Nanobody design against a Fibrobacter flavodoxin domain-containing protein

A phenylalanine on a beta strand is the landmark of this site on the target, a flavodoxin domain-containing protein from Fibrobacter. Together with neighboring strands and a helix, it forms a hydrophobic surface edged by charged residues. All structures here are computed, so every effect on binding is a prediction rather than a measurement.

Target sequence: MNSIIIYGSRYGSTKRYAERLAEITGLKAVFYTDVKNVADYDRVVYLGALCAGGVMGLKKTVCGLSASQELFVATVGLADPTDAENVNHIRGCIKKQVPASHYDESKIFHLRGAIDYTPMANKSTS

Starting nanobody: QVQLVESGGGSVQAGGSLRLSCVASGDISRILVMGWFRQAPGKEREGVAALVMLGRVTYYADSVKGRFTVSLDNAKNTVYLQMNSLKPEDTALYYCAAQRLFGGYSTSPSGYAYWGQGTQVTVSA

Modelled complex:
Amino acid sequence: MNSIIIYGSRYGSTKRYAERLAEITGLKAVFYTDVKNVADYDRVVYLGALCAGGVMGLKKTVCGLSASQELFVATVGLADPTDAENVNHIRGCIKKQVPASHYDESKIFHLRGAIDYTPMANKSTS
Amino acid sequence: QVQLVESGGGSVQAGGSLRLSCVASGDISRILVMGWFRQAPGKEREGVAALVMLGRVTYYADSVKGRFTVSLDNAKNTVYLQMNSLKPEDTALYYCAAQRLFGGYSTSPSGYAYWGQGTQVTVSA
């Protein structure tokens, strides 16, 4: 399995998410305009910031994918990802940007741009 | 607010198999990594396996490679640990754990914010 991380914003939380994911997976993380041969990978993990036209850089990246390649998409934005209206709108944008063969909601993640301070994990874990 | 519940532990003879389950509930949309850890009496908690949800990348401790397999059922919000060819040395309390953006390395317990209560696995000779 040959996998790559591709990210659509050099700044803010999108890049930070991509760099952290690369650190914990050992995968290479590349800015989307710097990707040479995306077809050489079995699996693409795309992280993109939300913008007016949808997910930044996603359409360009998926244009290079064959039907046999697996696609994971993570969106990064300030909107609350627990709000169904926000998620439905974001997924509508992804559906327009990604061919039906690569659209799979089980492989789509909606991340918040701010650091999550939900430290109230299970108190019995000490 | 993330809750993790392990199940599937028990007693088995060496060479046997068990499948552990970890059901995640609550605010799970921001969970990026699920890990399996174990702790034998008098020993430090150690990483066994991990699944990075975004990209479905798996890790295994050297002591369990080829014997243990992590898998995911998205529809049930459940991560499994299939344990084959079990050895007495695998006897421990097994924990499911989860982390977000800025946890530690996949097999390091210090990076995980959420933990289950554990399920006992006992492997007899």

Numbering runs sequentially along each chain, without an antibody scheme. In the starting design, which is the first lead, CDR2 sets Leu54 against the target's Phe109, Leu21, Val45 and Ala74. CDR3 meets the target helix around Arg20, and CDR1 reaches target Leu111 and Asp116. All mutations are in the binder, and each variant is built on and compared with the current lead, the best design so far.

Variant 1. Arginine 30 to threonine with phenylalanine 102 to tryptophan gives a predicted loss. In CDR1, Arg30 forms a salt bridge with target Asp116 near the like-charged Arg112, whereas threonine rests on target Pro81. In CDR3, the larger ring leaves target Arg16 for Tyr17, Arg20, Leu21 and Ile24. The nanobody shifts, bringing its Asp27 against target Thr82, so the added packing may come at the expense of overall fit.

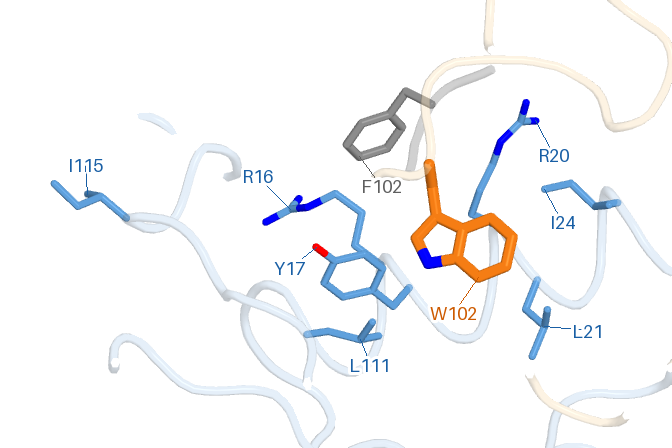
Phenylalanine 102 (gray) to tryptophan (orange), with target residues in blue, including Arg16, Tyr17, Arg20 and Ile24. Here and below, any dashes link polar atoms that lie close in one sampled model; the text goes by what most predictions agree on, which may be fewer bonds.

Variant 2. With glycine 55 to tyrosine and phenylalanine 102 to tryptophan, predicted affinity decreases sharply. Gly55 in CDR2 hydrogen-bonds through its backbone to target Arg43, and a ring may be hard to accommodate there. The variant has no reliable placement, so its new contacts are unknown.

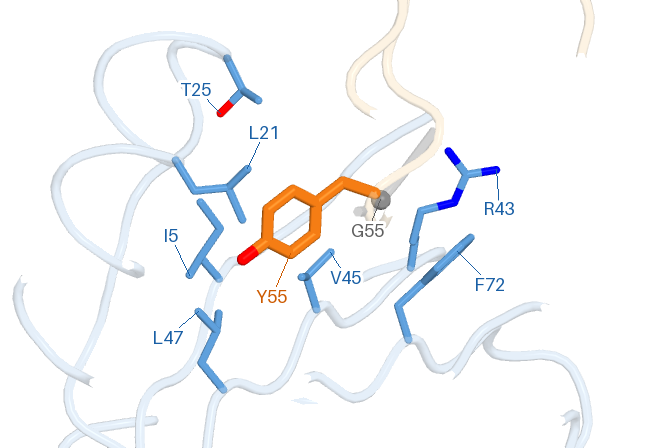
Glycine 55 to tyrosine, overlaid on the earlier pose, with target Thr25, Arg43, Val45 and Phe72.

Variant 3. Pairing methionine 53 to arginine with glycine 55 to tyrosine is computed to be highly unfavorable. Met53 in CDR2 lies on target Phe109, and the two mutations flank the binder's well-packed Leu54. Disturbing that loop is a plausible cause, but the modelled complex is too uncertain to confirm it.

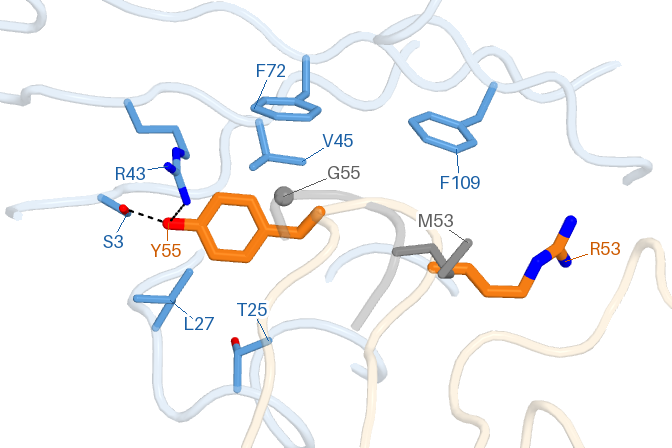
Methionine 53 to arginine and glycine 55 to tyrosine, with target Arg43, Phe72 and Phe109.

Variant 4. Methionine 53 to arginine plus phenylalanine 102 to tryptophan brings a large predicted loss. The original side chains touch target Phe109 and Arg16, respectively. With both replaced, no dependable binding arrangement emerges, and the starting design remains the current lead.

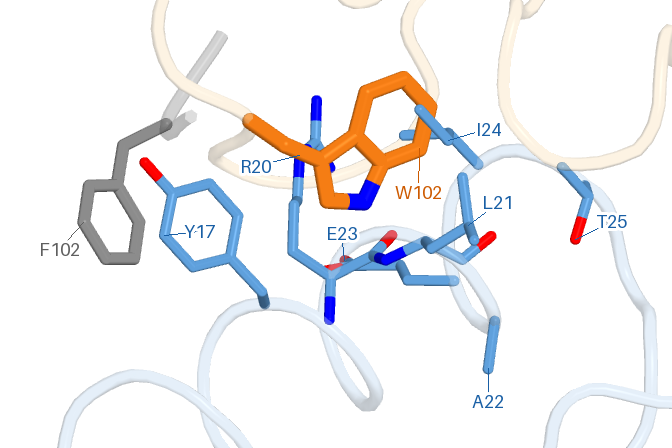
Phenylalanine 102 to tryptophan, overlaid on the earlier pose, with target Tyr17, Arg20, Leu21 and Ile24.

Variant 5. With aspartate 27 to phenylalanine and arginine 30 to threonine, the modelled interaction gets stronger. In CDR1, Phe27 lies against target Thr82, which aspartate only grazes, and Thr30 trades arginine's charged contacts for target Pro81. Binder Ser29 gains a backbone-to-backbone hydrogen bond with target His110, while binder Gly104 loses its bond to target Arg20. Uncharged side chains seem to suit this proline and threonine patch, though neither mutation is tested alone. Both are carried forward.

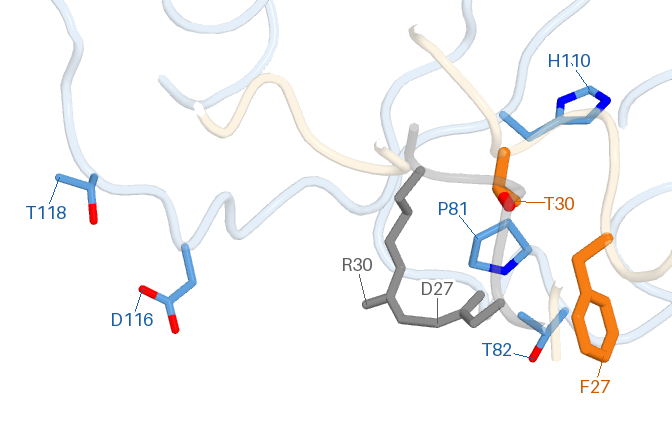
Aspartate 27 to phenylalanine and arginine 30 to threonine, with target Pro81, Thr82, His110 and Asp116.

Variant 6. The predicted effect of arginine 100 to tyrosine with tyrosine 105 to phenylalanine is negative. In CDR3, position 100 gives up a marginal contact with target Thr82, while Phe105 settles on target Ile24, where tyrosine has no stable partner. These contacts do not explain the loss.

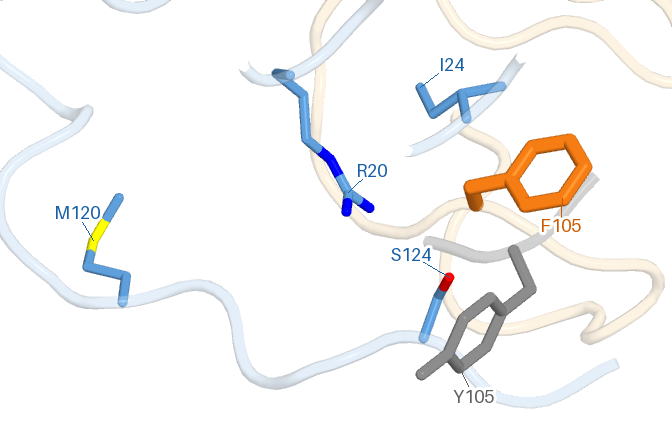
Tyrosine 105 to phenylalanine, with target Arg20 and Ile24.

Variant 7. Phenylalanine 27 to asparagine with tyrosine 105 to phenylalanine is computed to be unfavorable. Binder Phe105 reaches target Arg20 and Ile24, but Asn27 lets go of target Thr82 and the nanobody moves. Its Ser29 loses the bond to target His110, and its framework Asn74 leaves target Ser106. The ring at position 27 may therefore help hold CDR1 in place.

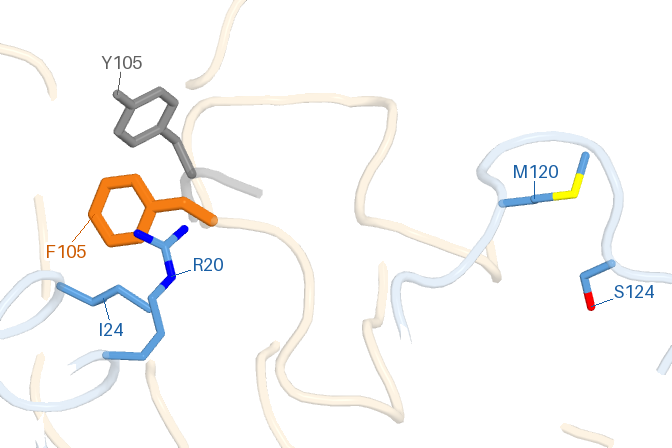
Tyrosine 105 to phenylalanine, with target Arg20, Ile24, Met120 and Ser124.

Variant 8. After methionine 53 to tyrosine and glycine 103 to glutamate, the modelled interaction gets much weaker. In the current lead, Met53 touches target Phe109 and Gly103 in CDR3 just brushes target Arg20. Glutamate could in principle pair with that arginine, but the variant cannot be placed reliably. Added bulk or lost glycine flexibility could be responsible.

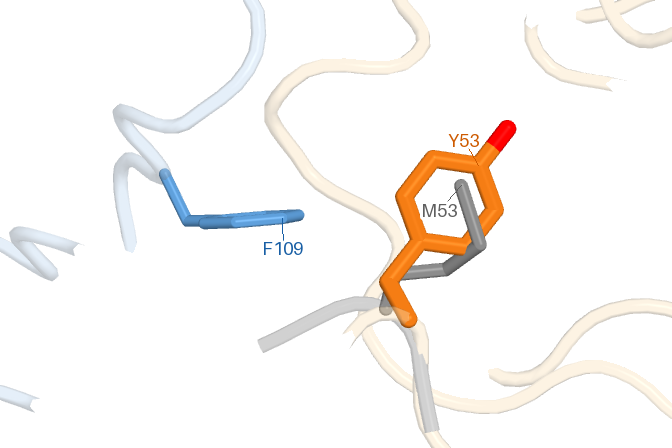
Methionine 53 to tyrosine, with target Phe109.

Variant 9. Leucine 32 to valine with methionine 53 to arginine gives a predicted gain. Leu32 in CDR1 presses on target Phe109 and Leu111, whereas the shorter valine only skims target Leu21 and Leu111. Arg53 keeps the contact with target Phe109, as suits a long side chain whose charged tip can also face a ring. Binder Arg56 now sits near the like-charged target Arg43, so the contacts show no obvious benefit. Since Arg53 also appears in variants 3 and 4, context matters, and valine may give the loops room to settle. Both mutations enter the current lead.

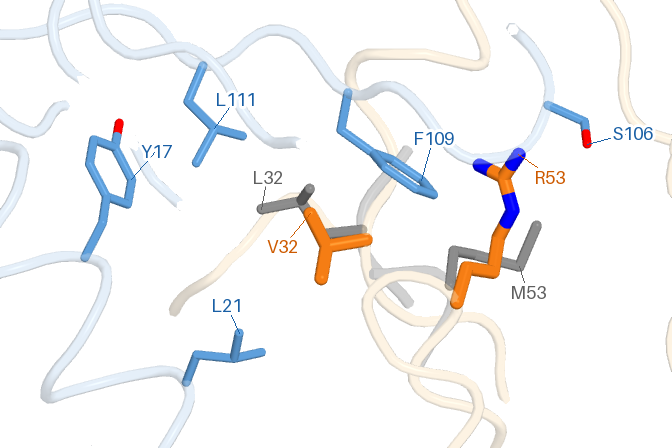
Leucine 32 to valine and methionine 53 to arginine, with target Leu21, Phe109 and Leu111.

Variant 10. Glycine 55 to tyrosine and phenylalanine 102 to tryptophan return on this lead, and predicted affinity decreases steeply. Tyr55 hydrogen-bonds to target Ser3, keeps the backbone bond to Arg43 and touches Thr25 and Leu27. Trp102 stays on target Tyr17 but exchanges Arg20 for Leu21 and Ile24. Meanwhile, binder Val52 leaves target Thr25, and binder Arg56 loses its backbone bond to target Arg43. The large rings appear to win contacts by unseating their neighbors.

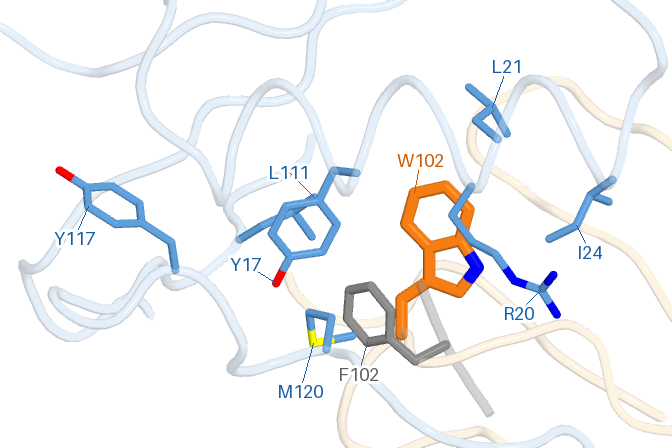
Phenylalanine 102 to tryptophan, with target Tyr17, Arg20, Leu21 and Ile24.

Variant 11. Phenylalanine 102 to glutamate with tyrosine 114 to methionine leaves predicted affinity about the same. Glu102 retains contact with target Tyr17 but not Arg20, and CDR3 position 114 has no lasting contact either way. An aromatic ring at binder position 102 seems dispensable, but neither mutation is kept.

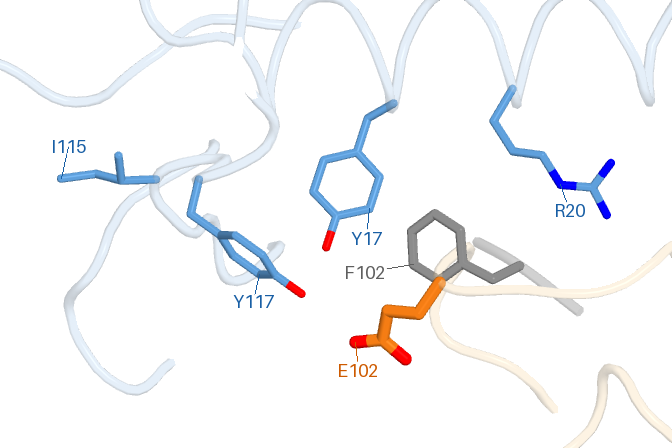
Phenylalanine 102 to glutamate, with target Tyr17 and Arg20.

Variant 12. For valine 52 to glycine with tyrosine 105 to valine, the predicted effect is strongly negative. In the current lead, Val52 covers target Ile24 and Thr25, and Tyr105 now hydrogen-bonds to target Glu23. The variant yields no trustworthy complex, plausibly because it removes both a hydrophobic support and a hydroxyl along the same helix.

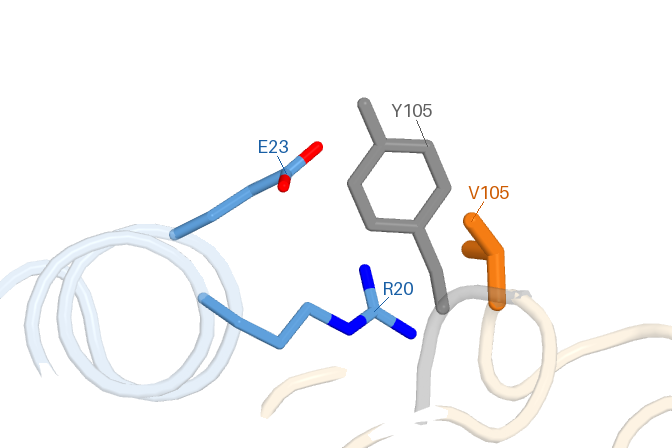
Tyrosine 105 to valine, with target Arg20 and Glu23.

Variant 13. Threonine 30 to arginine with glycine 103 to alanine produces a large predicted loss. Thr30 rests on target Pro81, and the Gly103 backbone now bonds to target Arg20. Arginine may crowd the first contact and a methyl group may strain the second, though the variant's position is too uncertain to tell.

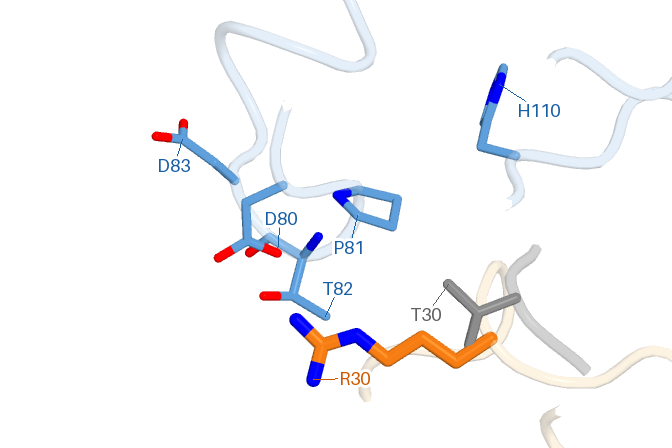
Threonine 30 to arginine, overlaid on the earlier pose, with target Asp80, Pro81, Thr82 and Asp83.

Variant 14. Serine 29 to asparagine and arginine 56 to glycine make the modelled interaction weaker. Binder position 29 keeps its backbone bond to target His110. In CDR2, Arg56 supplies a salt bridge to target Glu70, packing on Phe72 and a backbone bond to Arg43, whereas glycine hardly reaches Arg43. Those losses probably outweigh any relief of repulsion from target Arg43 and Lys107.

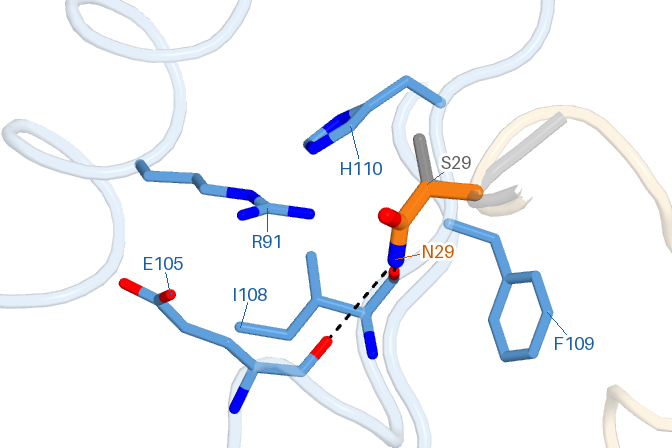
Serine 29 to asparagine, with target Ile108, Phe109 and His110.

Variant 15. Arginine 53 to leucine with tyrosine 105 to phenylalanine is computed to be very unfavorable. Leu53 still touches target Phe109, while Phe105, lacking a hydroxyl, swaps the bond to target Glu23 for packing on Ile24. Hydrogen bonds also disappear between binder Arg56 and target Arg43, and between binder Asn74 and target Ser106. Greater hydrophobicity apparently cannot replace these polar links.

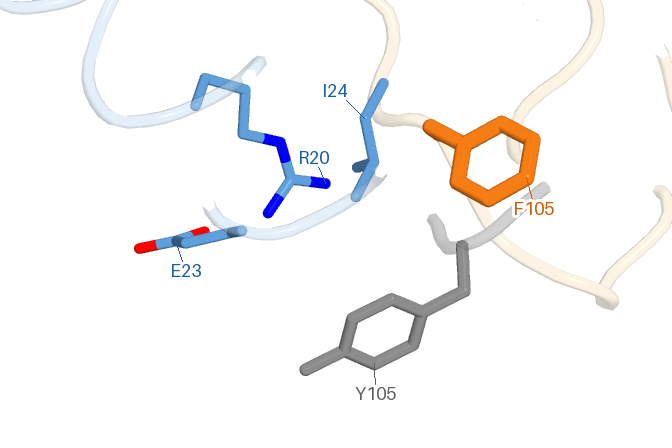
Tyrosine 105 to phenylalanine, with target Arg20, Glu23 and Ile24.

Variant 16. With isoleucine 31 to arginine and arginine 100 to tyrosine, predicted affinity decreases greatly. Ile31 in CDR1 only grazes target Phe109 and Arg100 has no persistent partner, so lost contacts explain little. The variant finds no convincing placement, perhaps because it brings charge near a hydrophobic surface or alters loop shape.

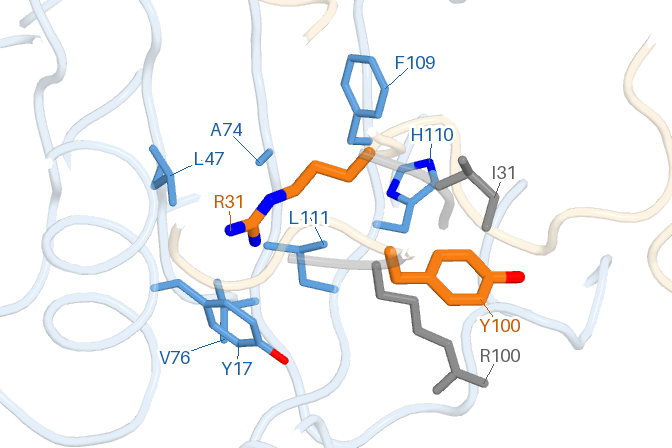
Isoleucine 31 to arginine and arginine 100 to tyrosine, overlaid on the earlier pose, with target Tyr17, Phe109 and Leu111.

Variant 17. Valine 52 to isoleucine with serine 108 to threonine is computed to be roughly neutral. Ile52 covers target Ile24 and Thr25 as valine does, although binder Tyr59 loses its bond to the Thr25 backbone. CDR3 position 108 makes no consistent contact in either form. The current lead stands.

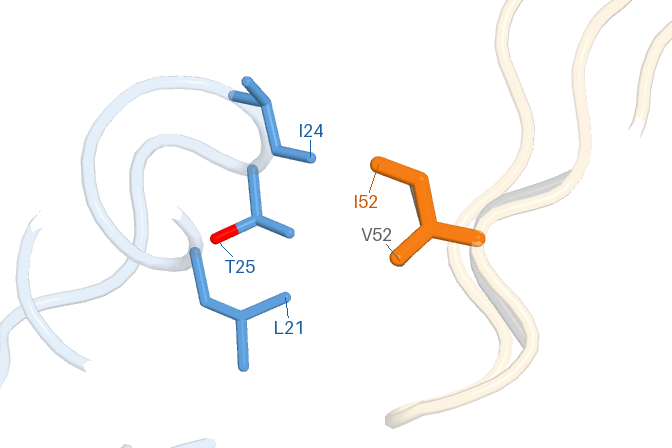
Valine 52 to isoleucine, with target Leu21, Ile24 and Thr25.

The best design overall is variant 9, with a confidently modelled interface and a large predicted gain over the start. It carries aspartate 27 to phenylalanine, arginine 30 to threonine, leucine 32 to valine and methionine 53 to arginine.

Final nanobody: QVQLVESGGGSVQAGGSLRLSCVASGFISTIVVMGWFRQAPGKEREGVAALVRLGRVTYYADSVKGRFTVSLDNAKNTVYLQMNSLKPEDTALYYCAAQRLFGGYSTSPSGYAYWGQGTQVTVSA

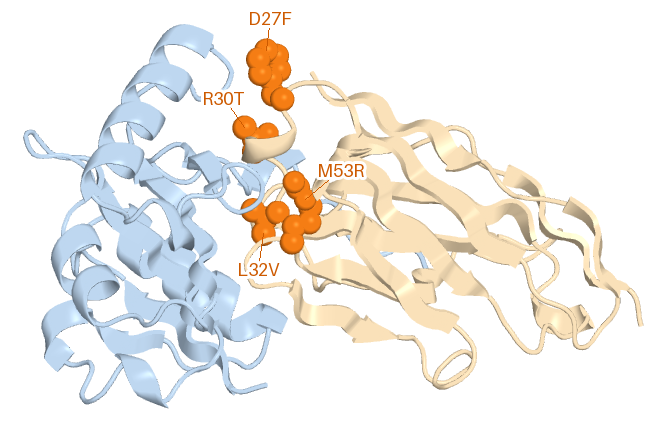
The final complex, with the target in pale blue, the binder in pale orange and side chains that differ from the start as orange spheres.

The predictions favor a binder centered on CDR2. Its Leu54 occupies the hydrophobic patch by target Phe109, and Arg53 lies on that same ring, an arrangement favored here together with Val32. Valine or isoleucine at binder position 52, supported by Val57 and Tyr59, covers target Ile24 and Thr25. Binder Gly55 and Arg56 make backbone bonds to target Arg43, and the long arginine side chain reaches target Glu70 and Phe72.

On the flanks, the models favor aromatic Phe27 and small, uncharged Thr30 in CDR1 against target Thr82 and Pro81, with the binder's Ser29 backbone paired to target His110. In CDR3, Leu101 lies along the target helix, Gly103 and Gly104 offer their backbones to target Arg20, and Tyr105 bonds to target Glu23.

The predictions argue against tyrosine at binder positions 55 and 100, tryptophan at 102, any side chain at 103, removal of the hydroxyl at 105, and glycine at 52 or 56. Each of these is tested only alongside another mutation, so the cautions are provisional. Across the variants, keeping the existing hydrogen bonds and the fit of CDR2 appears to matter more than adding bulk.